Editing a nanobody against a halobacterial DUF3006 protein

The target is a DUF3006 domain-containing protein from Halobacteria: MSATYTAVLDRIVDGETAVLLLEEDESVREERTVPVADLPEAGRHEGAVFELEVTEDSILEATYRPDAERERRERMQDRFDDLSERLSDE

The starting nanobody, numbered sequentially along its chain, is: EVQLVESGGGLVQPGGSLTLSCAASGFTILPLILAWYRQAPGKKRELVAGVSYGGVTYYMDSVKGRFTISRDNAKNSVYLQMNSLRAEDTAVYYCAAQLPGDGPLGYWGQGTLVTVSS

Backbone model:
């Protein structure tokens, strides 16, 4: 049985292995590793967002979502700006 | 018990380097936003650097190019590599962690002192 998850590329180890954080409702469910070469070339970087179809043992398909990546980056930048601003006002 | 424990602070000459470490216990850092703050005497605490899961980083302007935040999930730790230190970097540095769910930073360490002086 397969399931679909949103995943974020957390880091690339030794230039060869991508560490993906699989999410459900933007909560991290698990970490999986995959050869970086198995990912779409455009998404081989930290912060890339994918839609994954997975089984218990393998990733069946990875689709890169550049619009979701951009939206997340914007949210996180806004979050850091907000955190900086709040503590400065104390 | 949930803790963040900083280490690596000390006295260093201008132009020198230090690596600050923050070890988390009682929880995993994997899904969290992690940050370093600092507070100099008589000044407000300020966000120095941050890292989200998924690799988004933040640096305050005065430290860009000199400081690097990183995380090591296997050691449940976050680091701040500080290079080209200046007297203005003198402060108590605090590690902070946030849980997913968009709240404020929920956990703080006790701080480690960095003094940059000739």
């Amino acid at each position: 049985m397969s399931a679909t998850y949103t995943a974020v590329l957390d880091r690339i180890v030794d230039g060869e292995t991508a560490v993906l954080l699989l999410e459900e409702d933007e909560s991290v469910r698990e970490e999986r590793t995959v050869p970086v070469a198995d990912l779409p070339e455009a998404g081989r970087h930290e912060g890339a967002v994918f839609e994954l179809e997975v089984t218990e043992d393998s990733i069946l398909e990875a689709t890169y979502r550049p619009d979701a990546e951009r939206e997340r980056r914007e949210r996180m930048q806004d979050r850091f700006d907000d955190l900086s601003e709040r503590l400065s006002d104390e | 018990e949930v803790q963040l424990v900083e280490s690596g602070g000390g006295l260093v000459q201008p132009g020198g380097s230090l690596t600050l470490s923050c070890a988390a216990s009682g929880f995993t850092i994997l899904p969290l936003i992690l940050a370093w703050y600092r507070q100099a005497p008589g000044k407000k605490r300020e966000l120095v650097a941050g890292v989200s899961y998924g690799g988004v980083t933040y640096y305050m302007d005065s430290v860009k190019g000199r400081f690097t935040i990183s995380r090591d999930n296997a050691k449940n730790s976050v680091y701040l590599q500080m290079n080209s230190l200046r007297a203005e970097d003198t402060a108590v540095y605090y590690c902070a962690a946030q849980l997913p769910g968009d709240g404020p930073l929920g956990y703080w360490g006790q701080g480690t002192l960095v003094t940059v002086s000739s």

Every structure here, and every gain, loss or tie, is a computational estimate rather than a measurement.

The first mutant puts glutamate in place of both Val56 and Thr57 in the binder's CDR2 loop. Val56 rests on the target's helical Arg73 and Met76, while Thr57 grazes its Gln77 and Phe80. Incorporating the pair is predicted to reduce affinity. No reliable pose emerges to explain why, and the starting design remains the template for further edits.

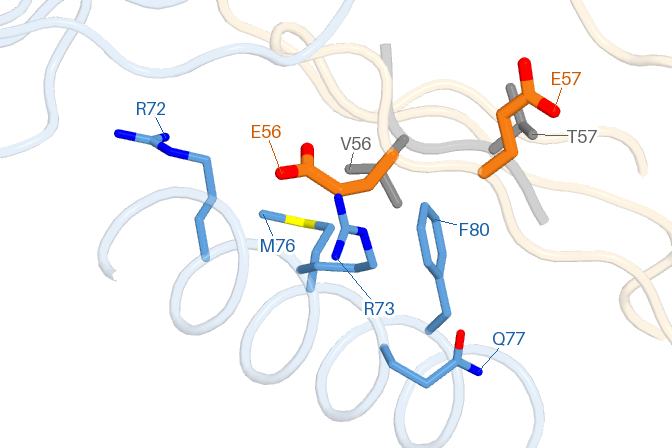
Glutamates at binder positions 56 and 57 near target Arg73, Met76 and Phe80, with old side chains gray, new ones orange and target residues blue. The close-ups each come from a single predicted structure, whose polar contacts are dashed; a bond that most other predictions lack is treated as absent in the text.

Next come aspartate in place of Ser52, which touches target Met76, and asparagine in place of CDR3's Asp102, which forms a salt bridge with target Arg79. These edits greatly weaken predicted binding, and the pose is uncertain. A charge beside methionine or the loss of the bridge could be responsible.

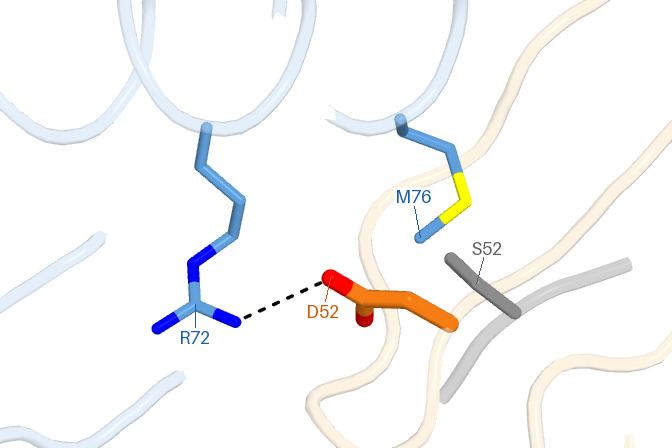
Aspartate in place of Ser52, with target Arg72 and Met76.

Histidine goes in place of CDR2's Gly55, which has no steady contact, and glutamate in place of the lightly engaged Thr57. Per the model, binding moves upward, and this becomes the template. His55 hydrogen-bonds to the side chain and backbone of target Asp10 and lies against the target's Glu46 and Gly47. Glu57 only brushes target Gln77, so histidine is the likelier contributor, though the edits arrive together.

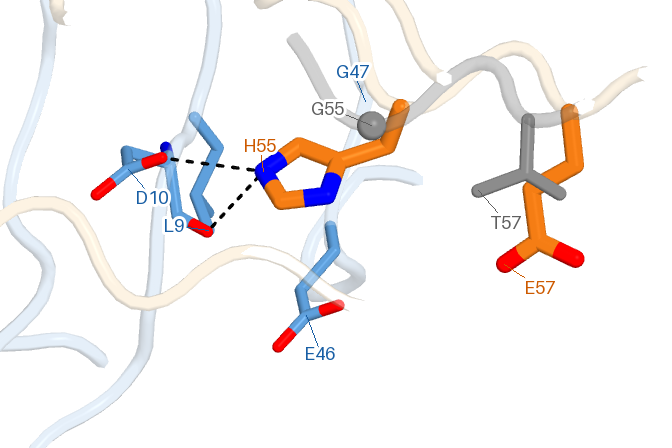
Histidine in place of Gly55 and glutamate in place of Thr57, with target Asp10, Glu46 and Gly47.

The binder's Tyr53, in CDR2, hydrogen-bonds to target Glu23 and leans on target Val28, while Asp102 now only skims target Arg79. With valine in place of Tyr53 and glutamate in place of Asp102, predicted binding is essentially unchanged, and the template stays. Val53 makes faint contacts and Glu102 no steady ones, suggesting that the tyrosine's hydrogen bond is dispensable.

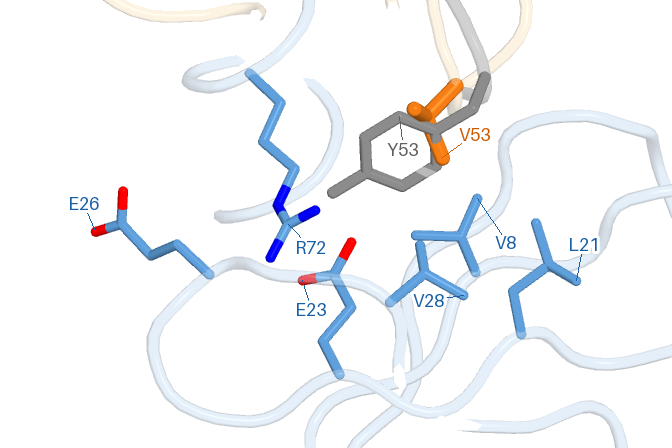
Valine in place of Tyr53, with target Leu21, Glu23 and Val28.

The next mutant has glycine in place of His55, the partner of target Asp10, and isoleucine in place of Val56, beside target Arg73 and Met76. Incorporating both is expected to reduce affinity. Ile56 also reaches target Arg72, but that apparently cannot make up for the histidine's lost hydrogen bonds.

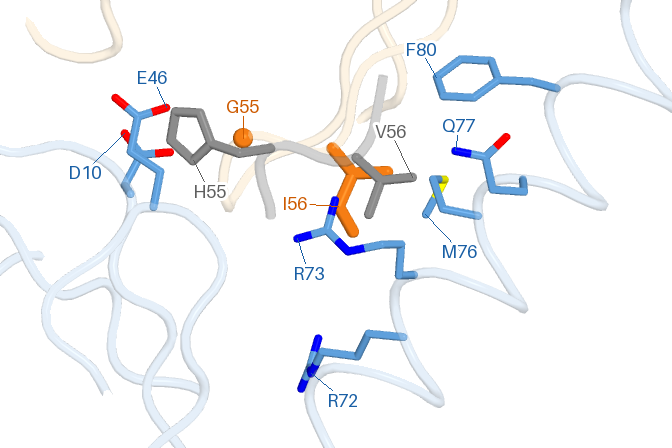
Glycine in place of His55 and isoleucine in place of Val56, with target Asp10, Arg72 and Met76.

Arginine goes in place of CDR2's Tyr58, which lies against target Phe80, and tryptophan in place of CDR3's Gln98, which grazes target Arg79 and Leu83. This combination weakens modelled binding. Arg58 hydrogen-bonds to the target helix and Trp98 meets its Leu83, but binder Ile33, Ser52 and His55 each lose a contact. The new side chains may unsettle their neighbors.

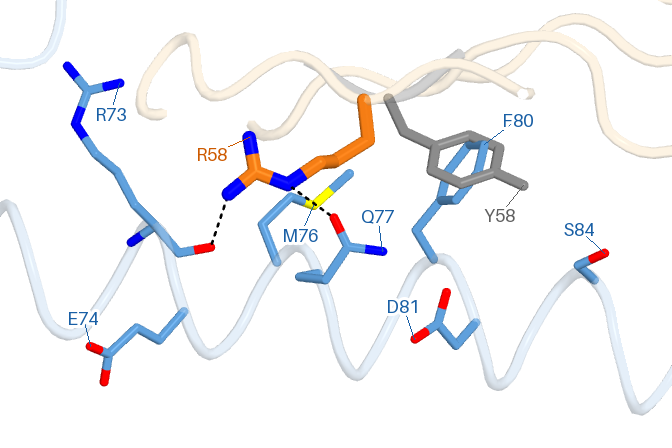
Arginine in place of Tyr58, with target Arg73, Gln77 and Phe80.

Valine in place of Tyr53 now accompanies tyrosine in place of His55, changing the partners of target Glu23 and Asp10. Per the model, binding moves downward. Tyr55 still hydrogen-bonds to Asp10, so the contacts offer little explanation. Since Val53 is tolerated in an earlier mutant, the larger ring at 55 may fit less well.

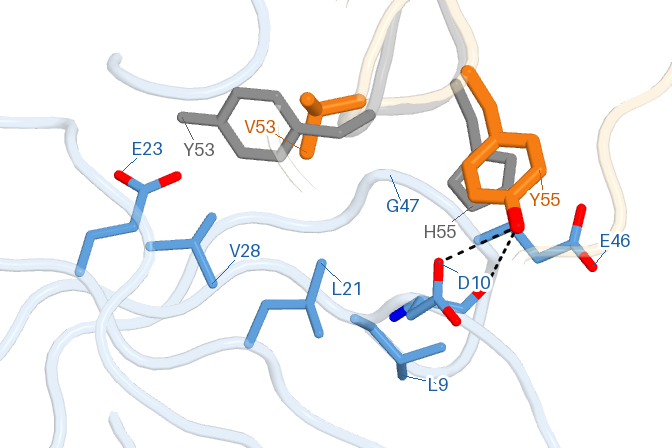
Tyrosine in place of His55 and valine in place of Tyr53, with target Asp10, Glu23 and Glu46.

When leucine alone is introduced in place of His55, opposite target Asp10, predicted binding is weakened. Leu55 keeps contact with target Glu46, but its side chain cannot form hydrogen bonds. Hydrophobic bulk seems a poor substitute for histidine at this acidic patch.

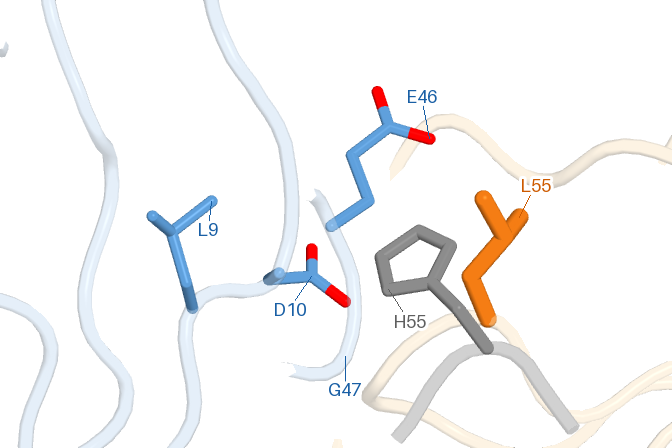
Leucine in place of His55, with target Asp10 and Glu46.

Tyrosine goes in place of CDR1's Leu30, which touches target Leu21, and leucine in place of Tyr58, over target Phe80. Incorporating them is predicted to reduce affinity sharply. No dependable pose results; either edit could disturb hydrophobic packing.

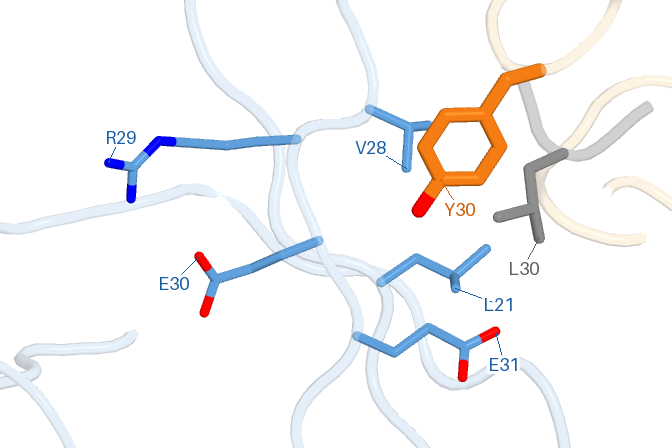
Tyrosine in place of Leu30, with target Leu21 and Val28.

Glycine returns in place of His55, facing target Asp10, with alanine in place of Gln98, loosely beside target Arg79 and Leu83. Trimming these side chains weakens computed binding. Gly55 holds no steady contact, while position 98 has little to lose, which again points toward the missing histidine.

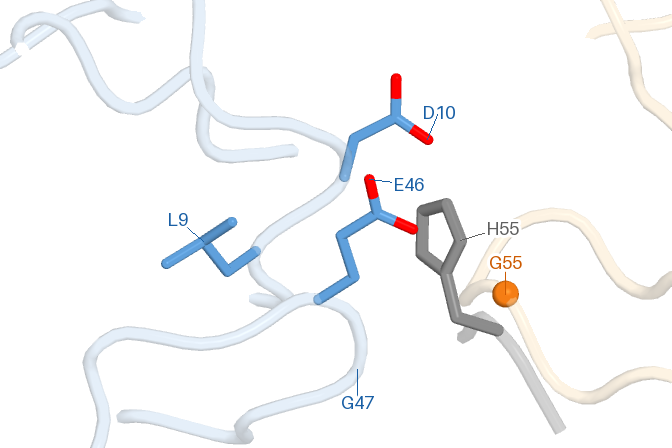
Glycine in place of His55, with target Asp10, Glu46 and Gly47.

Another mutant pairs valine in place of Tyr53, at target Glu23 and Val28, with isoleucine in place of Val56, at target Arg73 and Met76. Modelled binding moves neither up nor down. Val53 loosens its hold and Ile56 adds target Arg72. The effects may cancel, or both may be small.

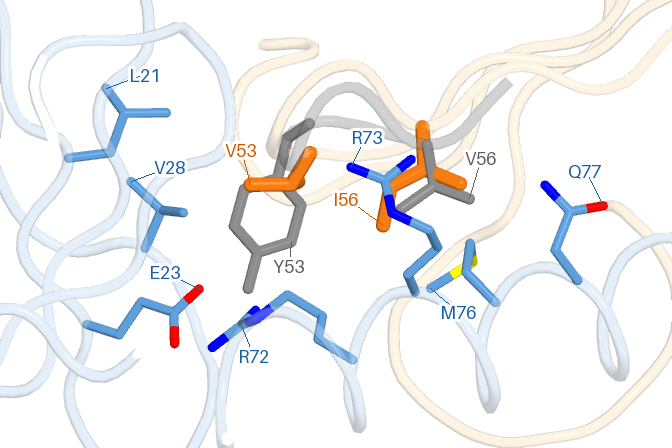
Valine in place of Tyr53 and isoleucine in place of Val56, with target Glu23, Val28 and Arg72.

When leucine alone goes in place of Tyr53, the hydrogen-bond partner of target Glu23, predicted binding stays about the same, and the template is retained. Leu53 settles against target Leu21 and Val28, so nonpolar contact with these strands appears sufficient.

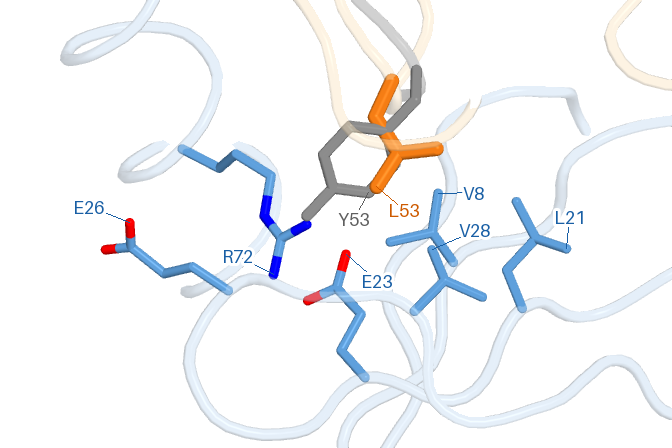
Leucine in place of Tyr53, with target Leu21, Glu23 and Val28.

Next is isoleucine in place of CDR2's Gly50, which scarcely reaches target Phe80. Incorporating it is predicted to boost affinity, and it joins the template. Ile50 nestles against Met76, Arg79 and Phe80 of the target helix, probably filling a largely hydrophobic space that glycine leaves empty.

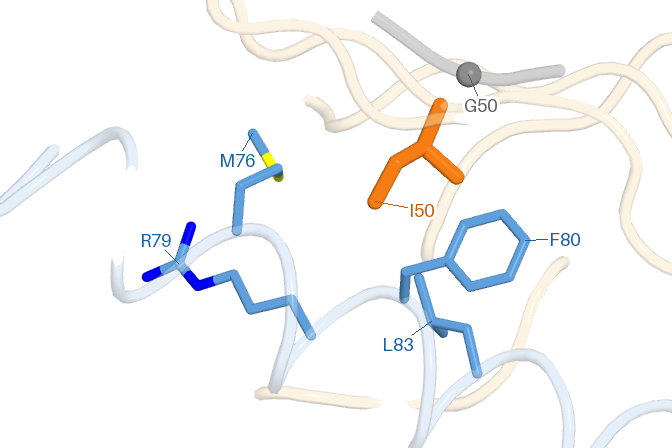
Isoleucine in place of Gly50, with target Met76, Arg79 and Phe80.

Proline goes in place of Val56, which now contacts target Arg72, Arg73 and Met76. This edit greatly weakens predicted binding and leaves no trustworthy pose. Proline restricts the backbone and lacks an amide hydrogen, so it may distort CDR2.

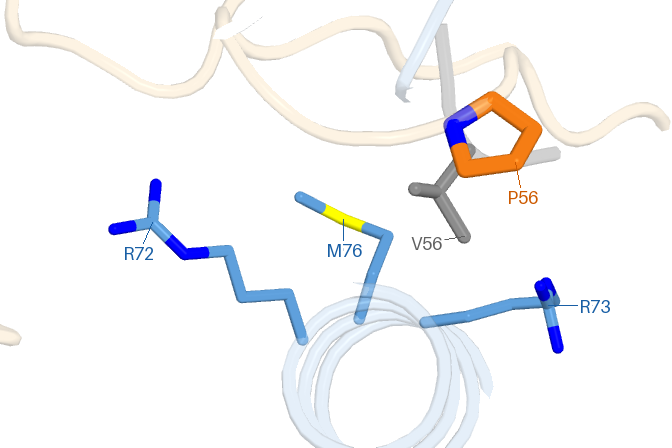
Proline in place of Val56, with target Arg72, Arg73 and Met76.

Phenylalanine in place of Tyr58 removes the hydroxyl from a ring lying on target Gln77 and Phe80. Per the model, binding moves downward. Phe58 touches more of the helix, yet binder Ile50 loses target Arg79 and binder Val56 loses target Arg72. A shift in seating is possible, but the contacts give no clear answer.

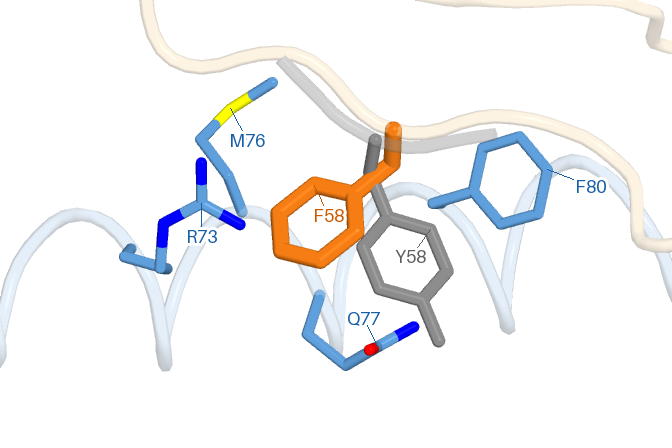
Phenylalanine in place of Tyr58, with target Met76, Gln77 and Phe80.

Isoleucine goes in place of Val56, on target Arg72, Arg73 and Met76, and proline in place of CDR3's Leu105, on target Leu83. When both enter the template, computed binding is weakened. Ile56 keeps the same partners, whereas Pro105 has no steady contact and framework contacts with target Ser84 and Leu87 slip. Proline is the likelier cause.

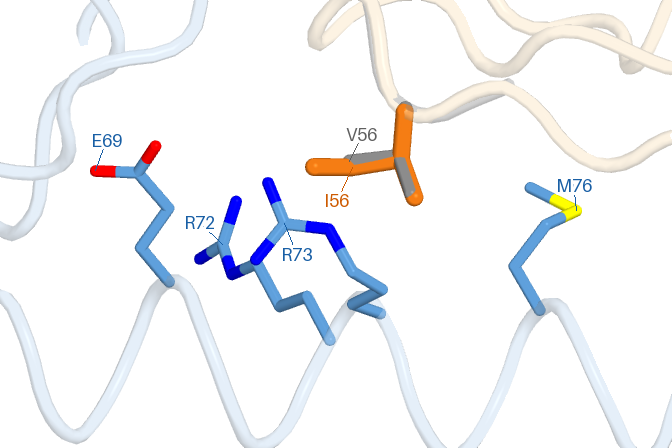
Isoleucine in place of Val56, with target Arg72, Arg73 and Met76.

Glycine in place of Tyr53, which covers target Val8, Glu23 and Val28, comes with arginine in place of Leu105, against target Leu83. Incorporating these is expected to reduce affinity steeply. The pose is unresolved, but stripping one packing side chain and charging another could undermine two separate patches.

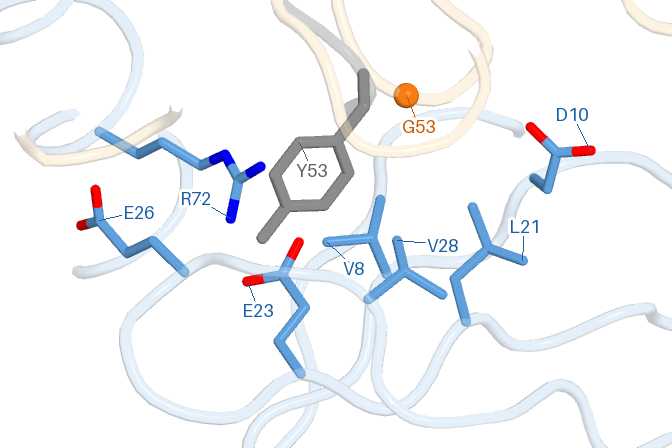
Glycine in place of Tyr53, with target Val8, Glu23 and Val28.

Glutamate goes in place of both CDR1's Ile29, which has no steady contact, and Val56, beside target Arg72, Arg73 and Met76. This acidic pair greatly strengthens predicted binding and becomes the template. Glu56 keeps those neighbors, Glu29 brushes target Ser27, and binder Leu32 and Tyr53 gain target Glu26. Negative charge may suit the arginines, although no salt bridge appears and neither edit is tested alone. Glu56 also features in the unfavorable first mutant, so its surroundings or Glu29 may be decisive.

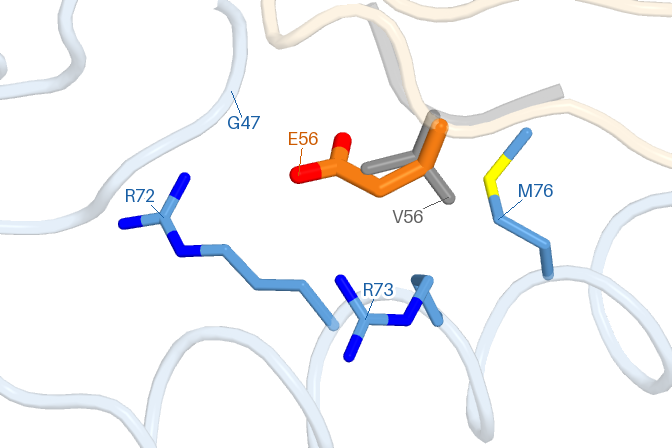
Glutamate in place of Val56, with target Arg72, Arg73 and Met76.

Serine goes in place of Tyr58, which now rests on target Met76, Gln77 and Phe80. Per the model, binding holds level, and the template stays. Ser58 still touches Met76 and Phe80 and hydrogen-bonds to Gln77, perhaps compensating for the missing ring.

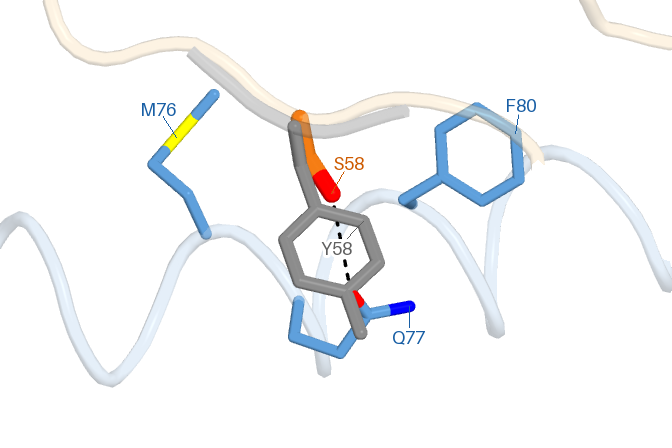
Serine in place of Tyr58, with target Met76, Gln77 and Phe80.

The best design carries Glu29, Ile50, His55, Glu56 and Glu57, and is predicted to bind far better than the start, with a confidently modelled interface: EVQLVESGGGLVQPGGSLTLSCAASGFTELPLILAWYRQAPGKKRELVAIVSYGHEEYYMDSVKGRFTISRDNAKNSVYLQMNSLRAEDTAVYYCAAQLPGDGPLGYWGQGTLVTVSS

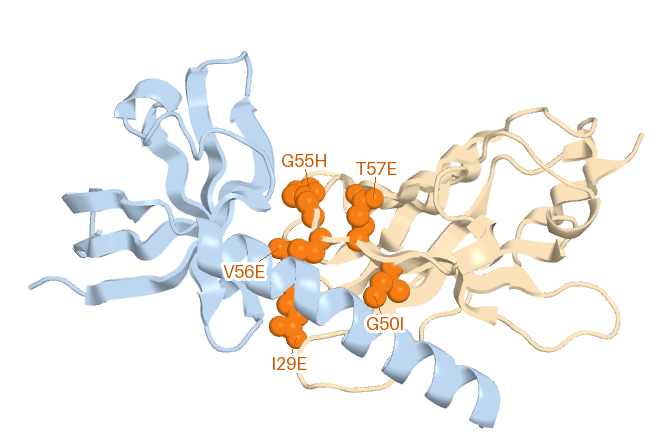
The final complex, with the target pale blue, the binder pale orange and side chains that differ from the start as orange spheres.

The predictions favor a binder that covers the target's helical face of Met76, Phe80, Leu83 and Leu87 with hydrophobic side chains. Binder Ile50 is the clearest gain there, alongside Ile33, Leu105 and the framework's Tyr37, Leu47 and Trp108. At target Asp10 they favor a compact hydrogen-bonding partner, with histidine at binder position 55 ahead of glycine, leucine and tyrosine. With Ile50 and His55 present, they also favor glutamates at 29 and 56 together.

Binder position 53 accepts tyrosine, leucine or valine, and 58 accepts tyrosine or serine but fares worse with phenylalanine. The predictions argue against proline at 56. On the less certain evidence of paired edits, they also discourage proline or arginine at 105, glycine at 53, arginine or leucine at 58, tyrosine at 30 and aspartate at 52.